# Shaping a nanobody against dephospho-CoA kinase

Bacterial dephospho-CoA kinase catalyzes the last step of coenzyme A biosynthesis. The site considered here lies mostly in the C-terminal half of the enzyme, where strands, flanking helices and short loops present a mixture of charged and hydrophobic residues.

Target sequence: MSRILHVGLTGGIASGKSAVSQRLAEHGAIIIDADQLAREVVEVGTEGLAEVIAEFGQDVVGEDSSLDRTALGNVIFDDDDARGRLNAIIHPRVREAAARLRDAAPEGSVVVEDIPLLVETGQQDRFDVLVVVEAPEEERLRRMGEERGMDRSEAESRMSAQTTDRERAAAADVVLDNSGTLEELHAQTDRLWTELRTQIR

Starting nanobody (VHH) sequence: EVQLLESGGGEVQPGGSLRLSCAASGFTFDFYNMSWYRQAPGKQREWVSVIHSYGSTYYAESVKGRFTISRDNAKNTLYLQMSSLRAEDTAVYYCAKRPRASGGGGYYWGQGTLVTVKP

Numbering is sequential along each chain and follows no antibody scheme. All structures and binding effects are computed rather than measured, so they may be mistaken. Each candidate is made from the current lead, the best design up to that point, and compared with it.

## 1. N33P

The N33P candidate is built from the starting design and is predicted to be by far the weaker binder. In CDR1, N33 hydrogen-bonds to the backbone of target A172, pairs its own backbone with that of D173, and lies against D173 and V174. With proline, no reliable complex can be modelled. Proline lacks both a side-chain amide and a backbone NH, so it probably cannot sustain this bonding. N33 stays.

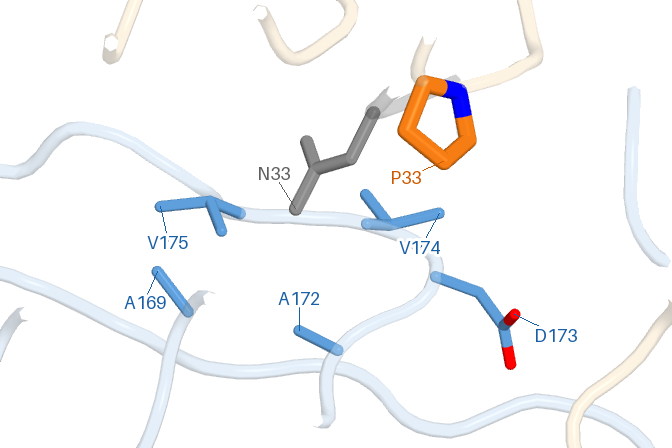
N33P, with the old side chain in gray, the new one in orange, and target A169, A172, D173, V174 and V175 in blue. In every panel, a dashed line is a polar contact in that particular model; only those that persist from model to model count as bonds in the text.

## 2. Y59T+R100F

Calculations indicate that Y59T+R100F strongly disfavors complex formation. Y59 in CDR2 only grazes target R166, while R100 in CDR3 hydrogen-bonds to the backbone of target F127 and D128. A phenyl ring may suit this polar spot poorly, but the candidate has no dependable docked structure and neither mutation can be blamed alone. Both are dropped.

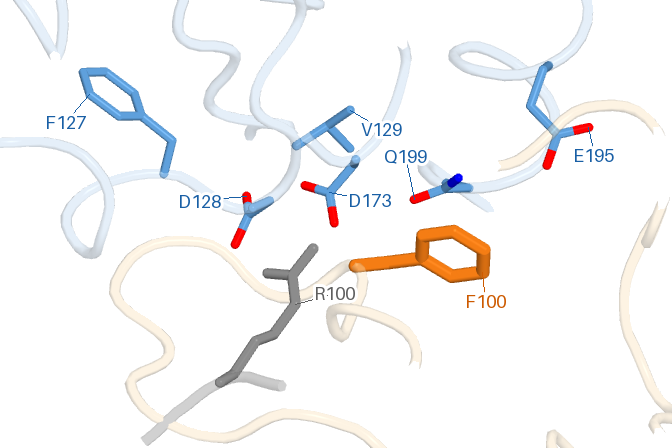
R100F laid onto the earlier design's pose, near target F127, D128 and Q199.

## 3. M34L+G103D

Versus the current lead, M34L+G103D is predicted to bind far better. Binder position 34, in CDR1, makes no lasting target contact with either side chain. In CDR3, aspartate replaces an unengaged glycine and forms a salt bridge with target R201. Nearby, binder R100 trades its backbone partners, target F127 and D128, for Q199, and approaches the like-charged R201. Binder Y58 gains contact with target E134, while binder Y32 loses its hydrogen bond to target Q199.

The new charge pair is a plausible contributor, although an internal effect of L34 cannot be excluded. Both mutations are carried forward.

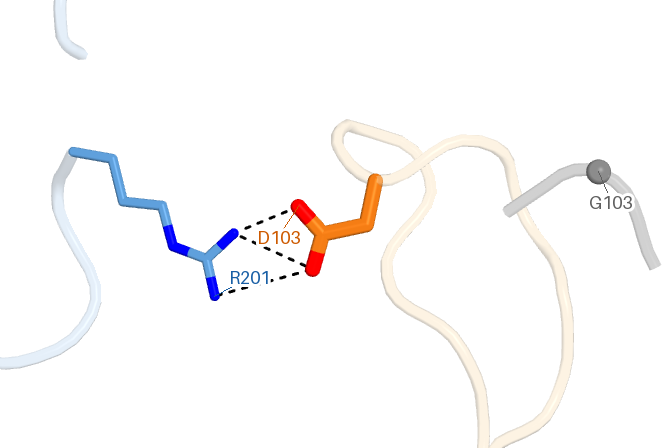
G103D beside target R201, with the old binder laid onto the new pose.

## 4. R98Q

For R98Q, the computed binding verdict is strongly unfavorable. R98 in CDR3 forms a salt bridge with target D173, rests against L130, and hydrogen-bonds to the backbone of Q124 and F127. The glutamine candidate cannot be placed on the target with confidence. Being shorter and neutral, glutamine probably lacks the reach and charge that this acidic patch calls for. R98 is retained.

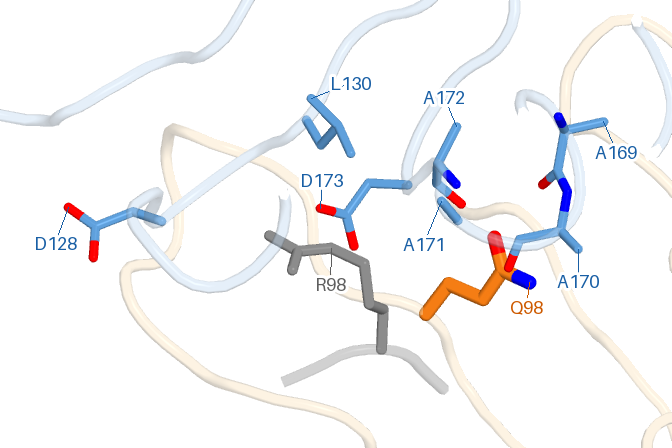
R98Q laid onto the earlier design's pose, near target D128, L130, A171 and D173.

## 5. S53G

Built from the current lead, the S53G candidate is expected to bind neither more strongly nor more weakly. S53 in CDR2 merely brushes target V175, and glycine is similarly marginal beside target D173. In CDR1, contacts with target V129 and Q199 appear, while those with R191 and a hydrogen bond to E195 disappear. These changes may offset one another. The lead keeps serine.

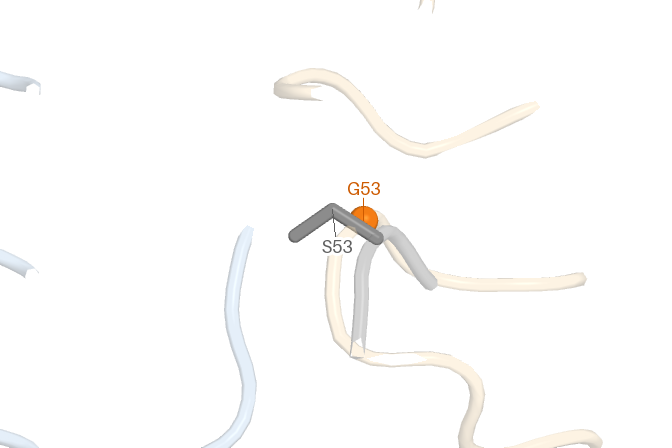
S53G, with the old binder laid onto the new pose and no target residue near enough to draw.

## 6. P99R

The calculations show P99R favoring complex formation. P99 in CDR3 skims target F127 and D128, whereas arginine has no persistent target partner, so direct contacts do not explain the gain. Binder Y32 does recover its hydrogen bond to target Q199, and removing the rigid proline may let the loops settle more comfortably. P99R joins the current lead.

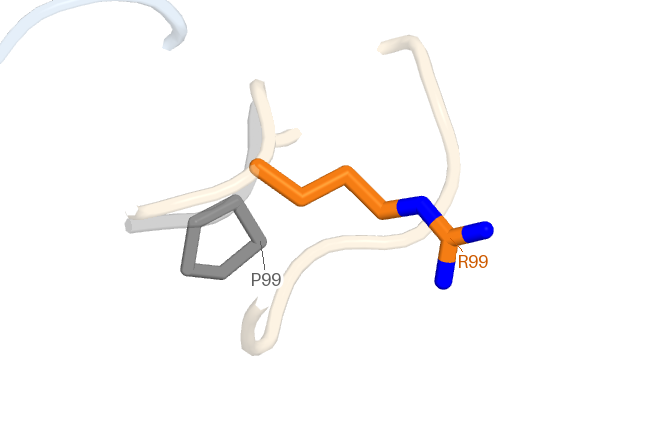
P99R, with no target residue close enough to be shown.

## 7. Y32E+Y107A

Against the current lead, Y32E+Y107A is predicted to bind far worse. Y32 in CDR1 lies across target D173, V174 and E195 and hydrogen-bonds to E195 and Q199. Y107 in CDR3 has only glancing contact with target A170. The candidate yields no trustworthy complex. Replacing a ring with a negative charge beside two acidic residues is a likely cause, though the loss of Y107 may also matter. Neither mutation is kept.

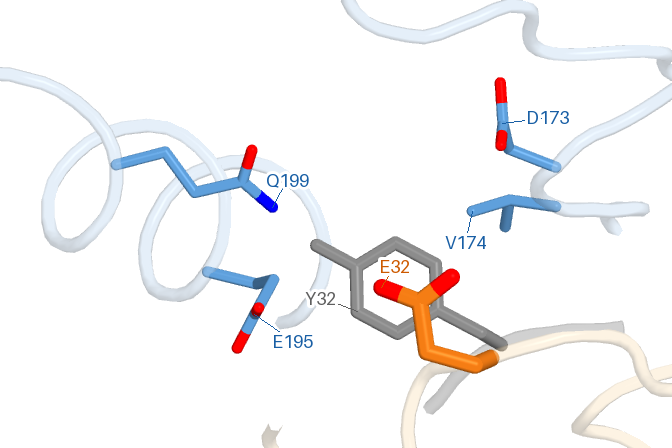
Y32E laid onto the earlier design's pose, with target D173, V174, E195 and Q199.

## 8. F31R

For F31R, the predicted effect on binding is highly unfavorable. F31 in CDR1 nestles among target V174, R191, L192 and E195. Arginine makes a salt bridge with E195 and a hydrogen bond to the R191 backbone, but gives up the hydrophobic V174 and L192. The salt bridge from binder D30 to target R191 also goes. New polar bonds apparently cannot replace a well-fitted phenyl ring, and F31 stays.

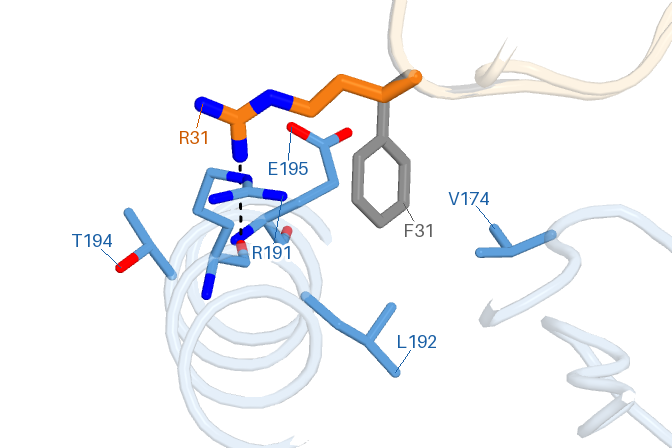
F31R among target V174, R191, L192, T194 and E195.

## 9. F31W+A101N

Made from the current lead, the F31W+A101N candidate is modelled as much the weaker binder. W31 keeps the partners of F31 and adds target L176. In CDR3, A101 lies against target R126 and F127, with a backbone-to-backbone hydrogen bond to F127. Asparagine preserves these, touches target D125 and bonds to the R126 backbone.

The added contacts do not account for the decline. Tryptophan may be too bulky, or asparagine costly to strip of water, but this pairing cannot distinguish the two. Both are discarded.

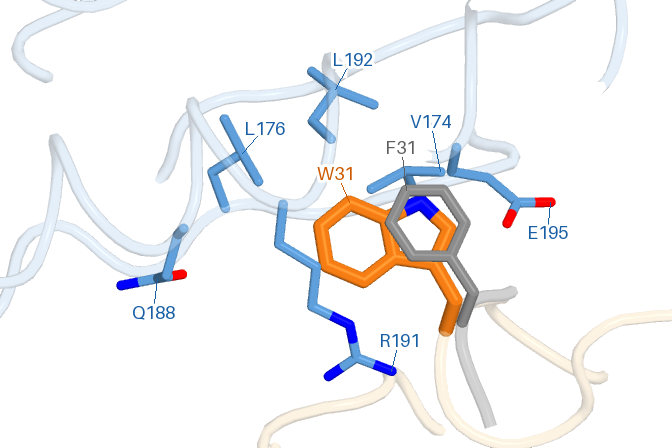
F31W among target V174, L176, R191, L192 and E195.

## 10. R100H

Calculations indicate that R100H is roughly neutral toward complex formation. In the current lead, R100 rests against target D128. Histidine does too and adds hydrogen bonds to target Q199 and R201, while binder Y32 loses its bond to Q199. A different polar side chain seems able to serve here, without a net advantage. The lead is unchanged.

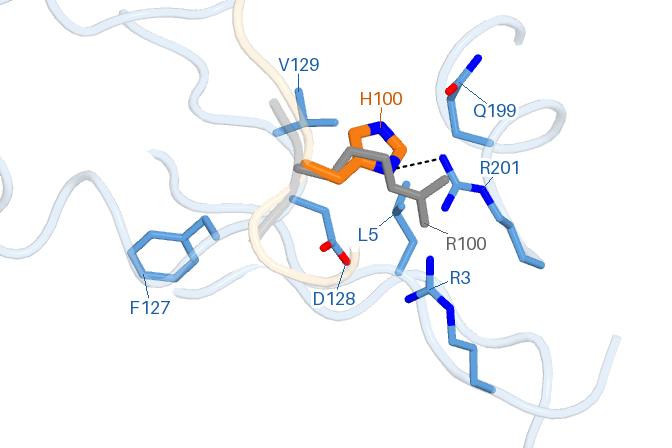
R100H near target F127, D128, Q199 and R201.

## 11. A101Y

Compared with the current lead, A101Y is expected to bind about equally well. Like alanine, tyrosine contacts target R126 and F127 and keeps the backbone hydrogen bond to F127. The large ring finds no new partner, which suggests that this position works mainly through its backbone. Alanine remains.

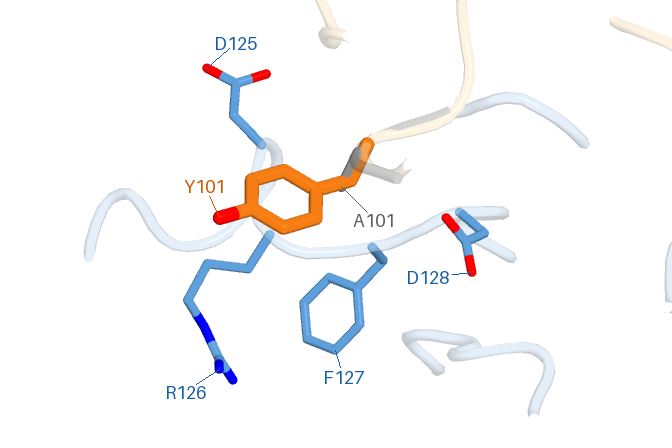
A101Y beside target D125, R126, F127 and D128.

## 12. V50Y+A101M

For V50Y+A101M, the modelled binding verdict is unfavorable. V50 in CDR2 sits against target A169, whereas tyrosine meets A170 instead. M101 touches target D125 and F127 but loses alanine's R126 contact and backbone bond to F127. Binder N33, W47 and Y58 also lose contact with target V174, A170 and E134, respectively. Crowding by tyrosine and the missing backbone bond are both possible causes. Neither mutation is carried forward.

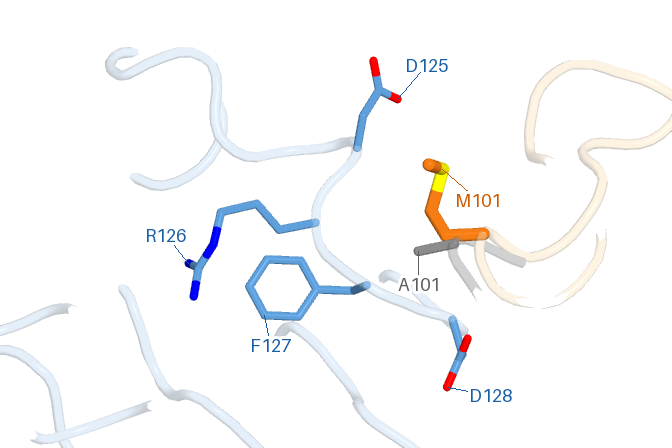
A101M beside target D125, R126, F127 and D128.

## 13. Y32F+R100D

The Y32F+R100D candidate, derived from the current lead, is predicted to be a far weaker binder. Without the tyrosine hydroxyl, binder F32 makes no hydrogen bond to target E195 or Q199 and touches only D173. Binder D100 gains a salt bridge with target R201 but brings its negative charge close to target D128. Lost hydrogen bonds, repulsion or both could be responsible. The lead keeps Y32 and R100.

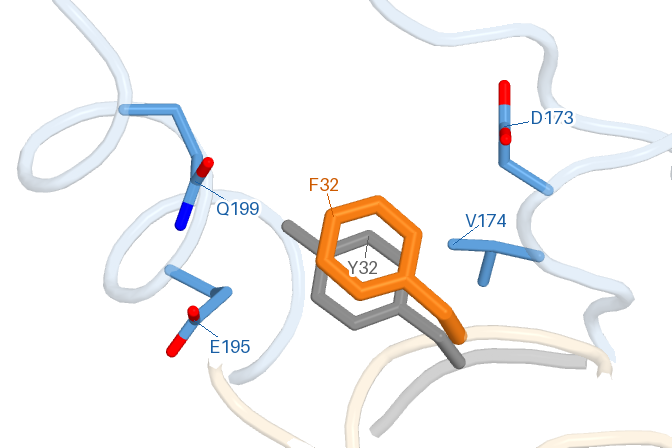
Y32F with target D173, V174, E195 and Q199.

## 14. R100K

By calculation, R100K neither clearly favors nor disfavors complex formation. Lysine preserves the positive charge and the contact with target D128, and adds hydrogen bonds to the side chain and backbone of target Q199. As with histidine, the extra bonds bring no evident benefit, suggesting some latitude among polar, non-acidic residues. Arginine stays.

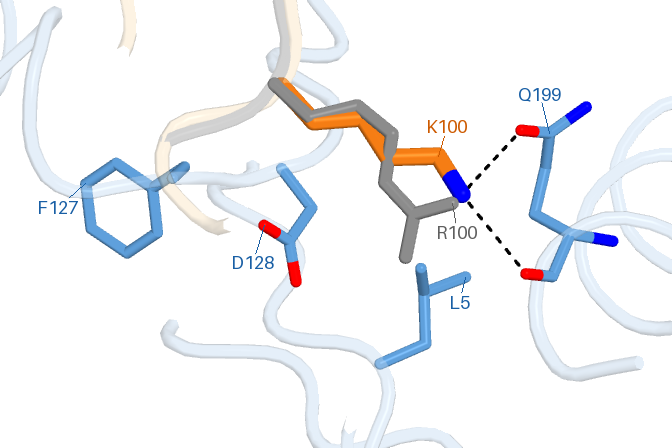
R100K near target L5, F127, D128 and Q199.

## 15. H52T

Versus the current lead, H52T is predicted to bind better. Both histidine and threonine at this CDR2 position lie against V175 on a target strand, so the contacts offer no direct explanation. The smaller, branched threonine may fit the valine more neatly. H52T is carried forward into the current lead.

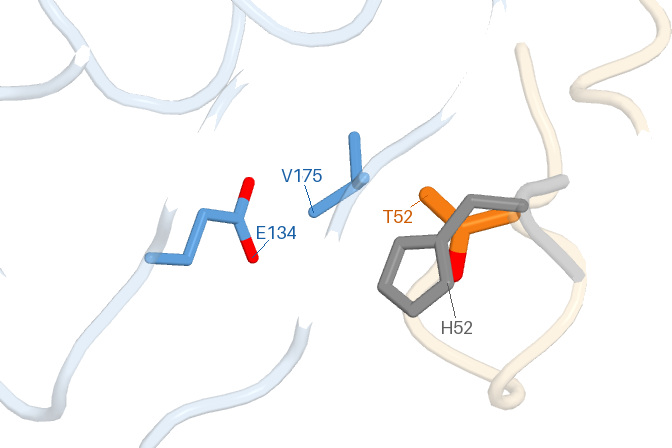
H52T beside target E134 and V175.

## 16. V50W

For V50W, the computed effect on binding is unfavorable. Binder V50 now touches both A169 and A170 on a target helix, but tryptophan keeps only A170. Binder N33 loses its contact with target V174 and its bond to the V175 backbone, and binder Y32 loses its bond to target Q199. A new salt bridge from binder R100 to target D128 apparently does not compensate. A large ring here probably disturbs its neighbors, consistent with the candidate containing V50Y. Valine is retained.

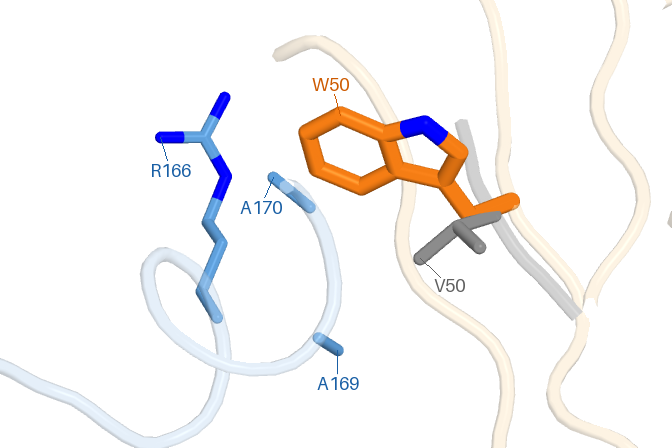
V50W near target R166, A169 and A170.

## 17. N33F

The N33F candidate is built from the current lead and is expected to bind much more weakly. Binder N33 hydrogen-bonds to the backbone of target A169, A172 and V175. Phenylalanine touches all three but bonds to none, although the backbone pairing with target D173 survives. Together with N33P, this points to the asparagine amide as the important feature. The mutation is dropped.

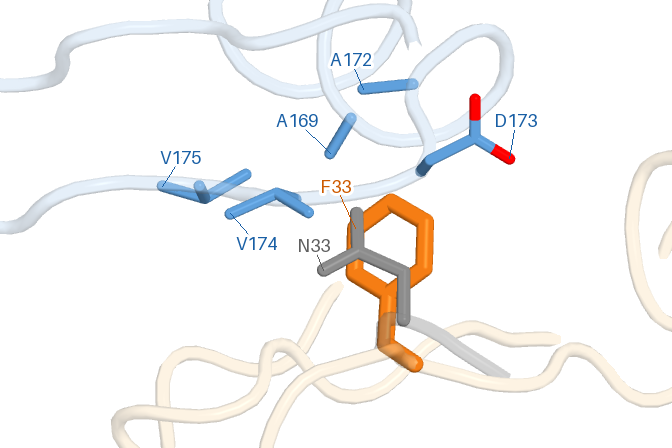
N33F among target A169, A172, D173, V174 and V175.

## The resulting design

The best design overall carries M34L+H52T+P99R+G103D. It is predicted to bind far better than the starting nanobody, and its interface is modelled with confidence.

Final sequence: EVQLLESGGGEVQPGGSLRLSCAASGFTFDFYNLSWYRQAPGKQREWVSVITSYGSTYYAESVKGRFTISRDNAKNTLYLQMSSLRAEDTAVYYCAKRRRASDGGGYYWGQGTLVTVKP

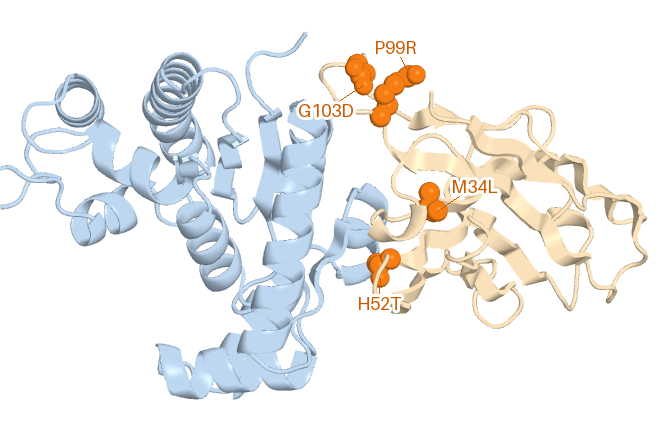
The whole final complex, with the target in pale blue, the binder in pale orange, and side chains that differ from the start as orange spheres.

## What this target wants from a binder

The predictions favor an interface carried by binder positions 31, 33 and 98, probably together with 32. Position 31 suits a phenyl ring against target V174 and L192, and position 33 a small amide that bonds to the target backbone. Position 98 suits arginine, which reaches target D125 and D173 in the final model. Tyrosine at 32 bonds to target E195 and Q199, although its replacements appear only in paired mutations.

Around this core, the models prefer compact side chains in CDR2, valine at 50 and threonine at 52, and arginine over proline at 99. L34 and D103 are favored as a pair, though the salt bridge from D103 to target R201 is absent from the final model. There is more freedom at binder position 53, which accepts glycine, at 100, which accepts histidine or lysine, and at 101, which accepts tyrosine with its backbone bond intact.

The predictions argue against arginine at 31, proline or phenylalanine at 33, glutamine at 98 and large rings at 50. Paired mutations also cast suspicion on tryptophan at 31, phenylalanine at 32 or 100, and acidic residues at those same two positions, where they face the target's own carboxylates.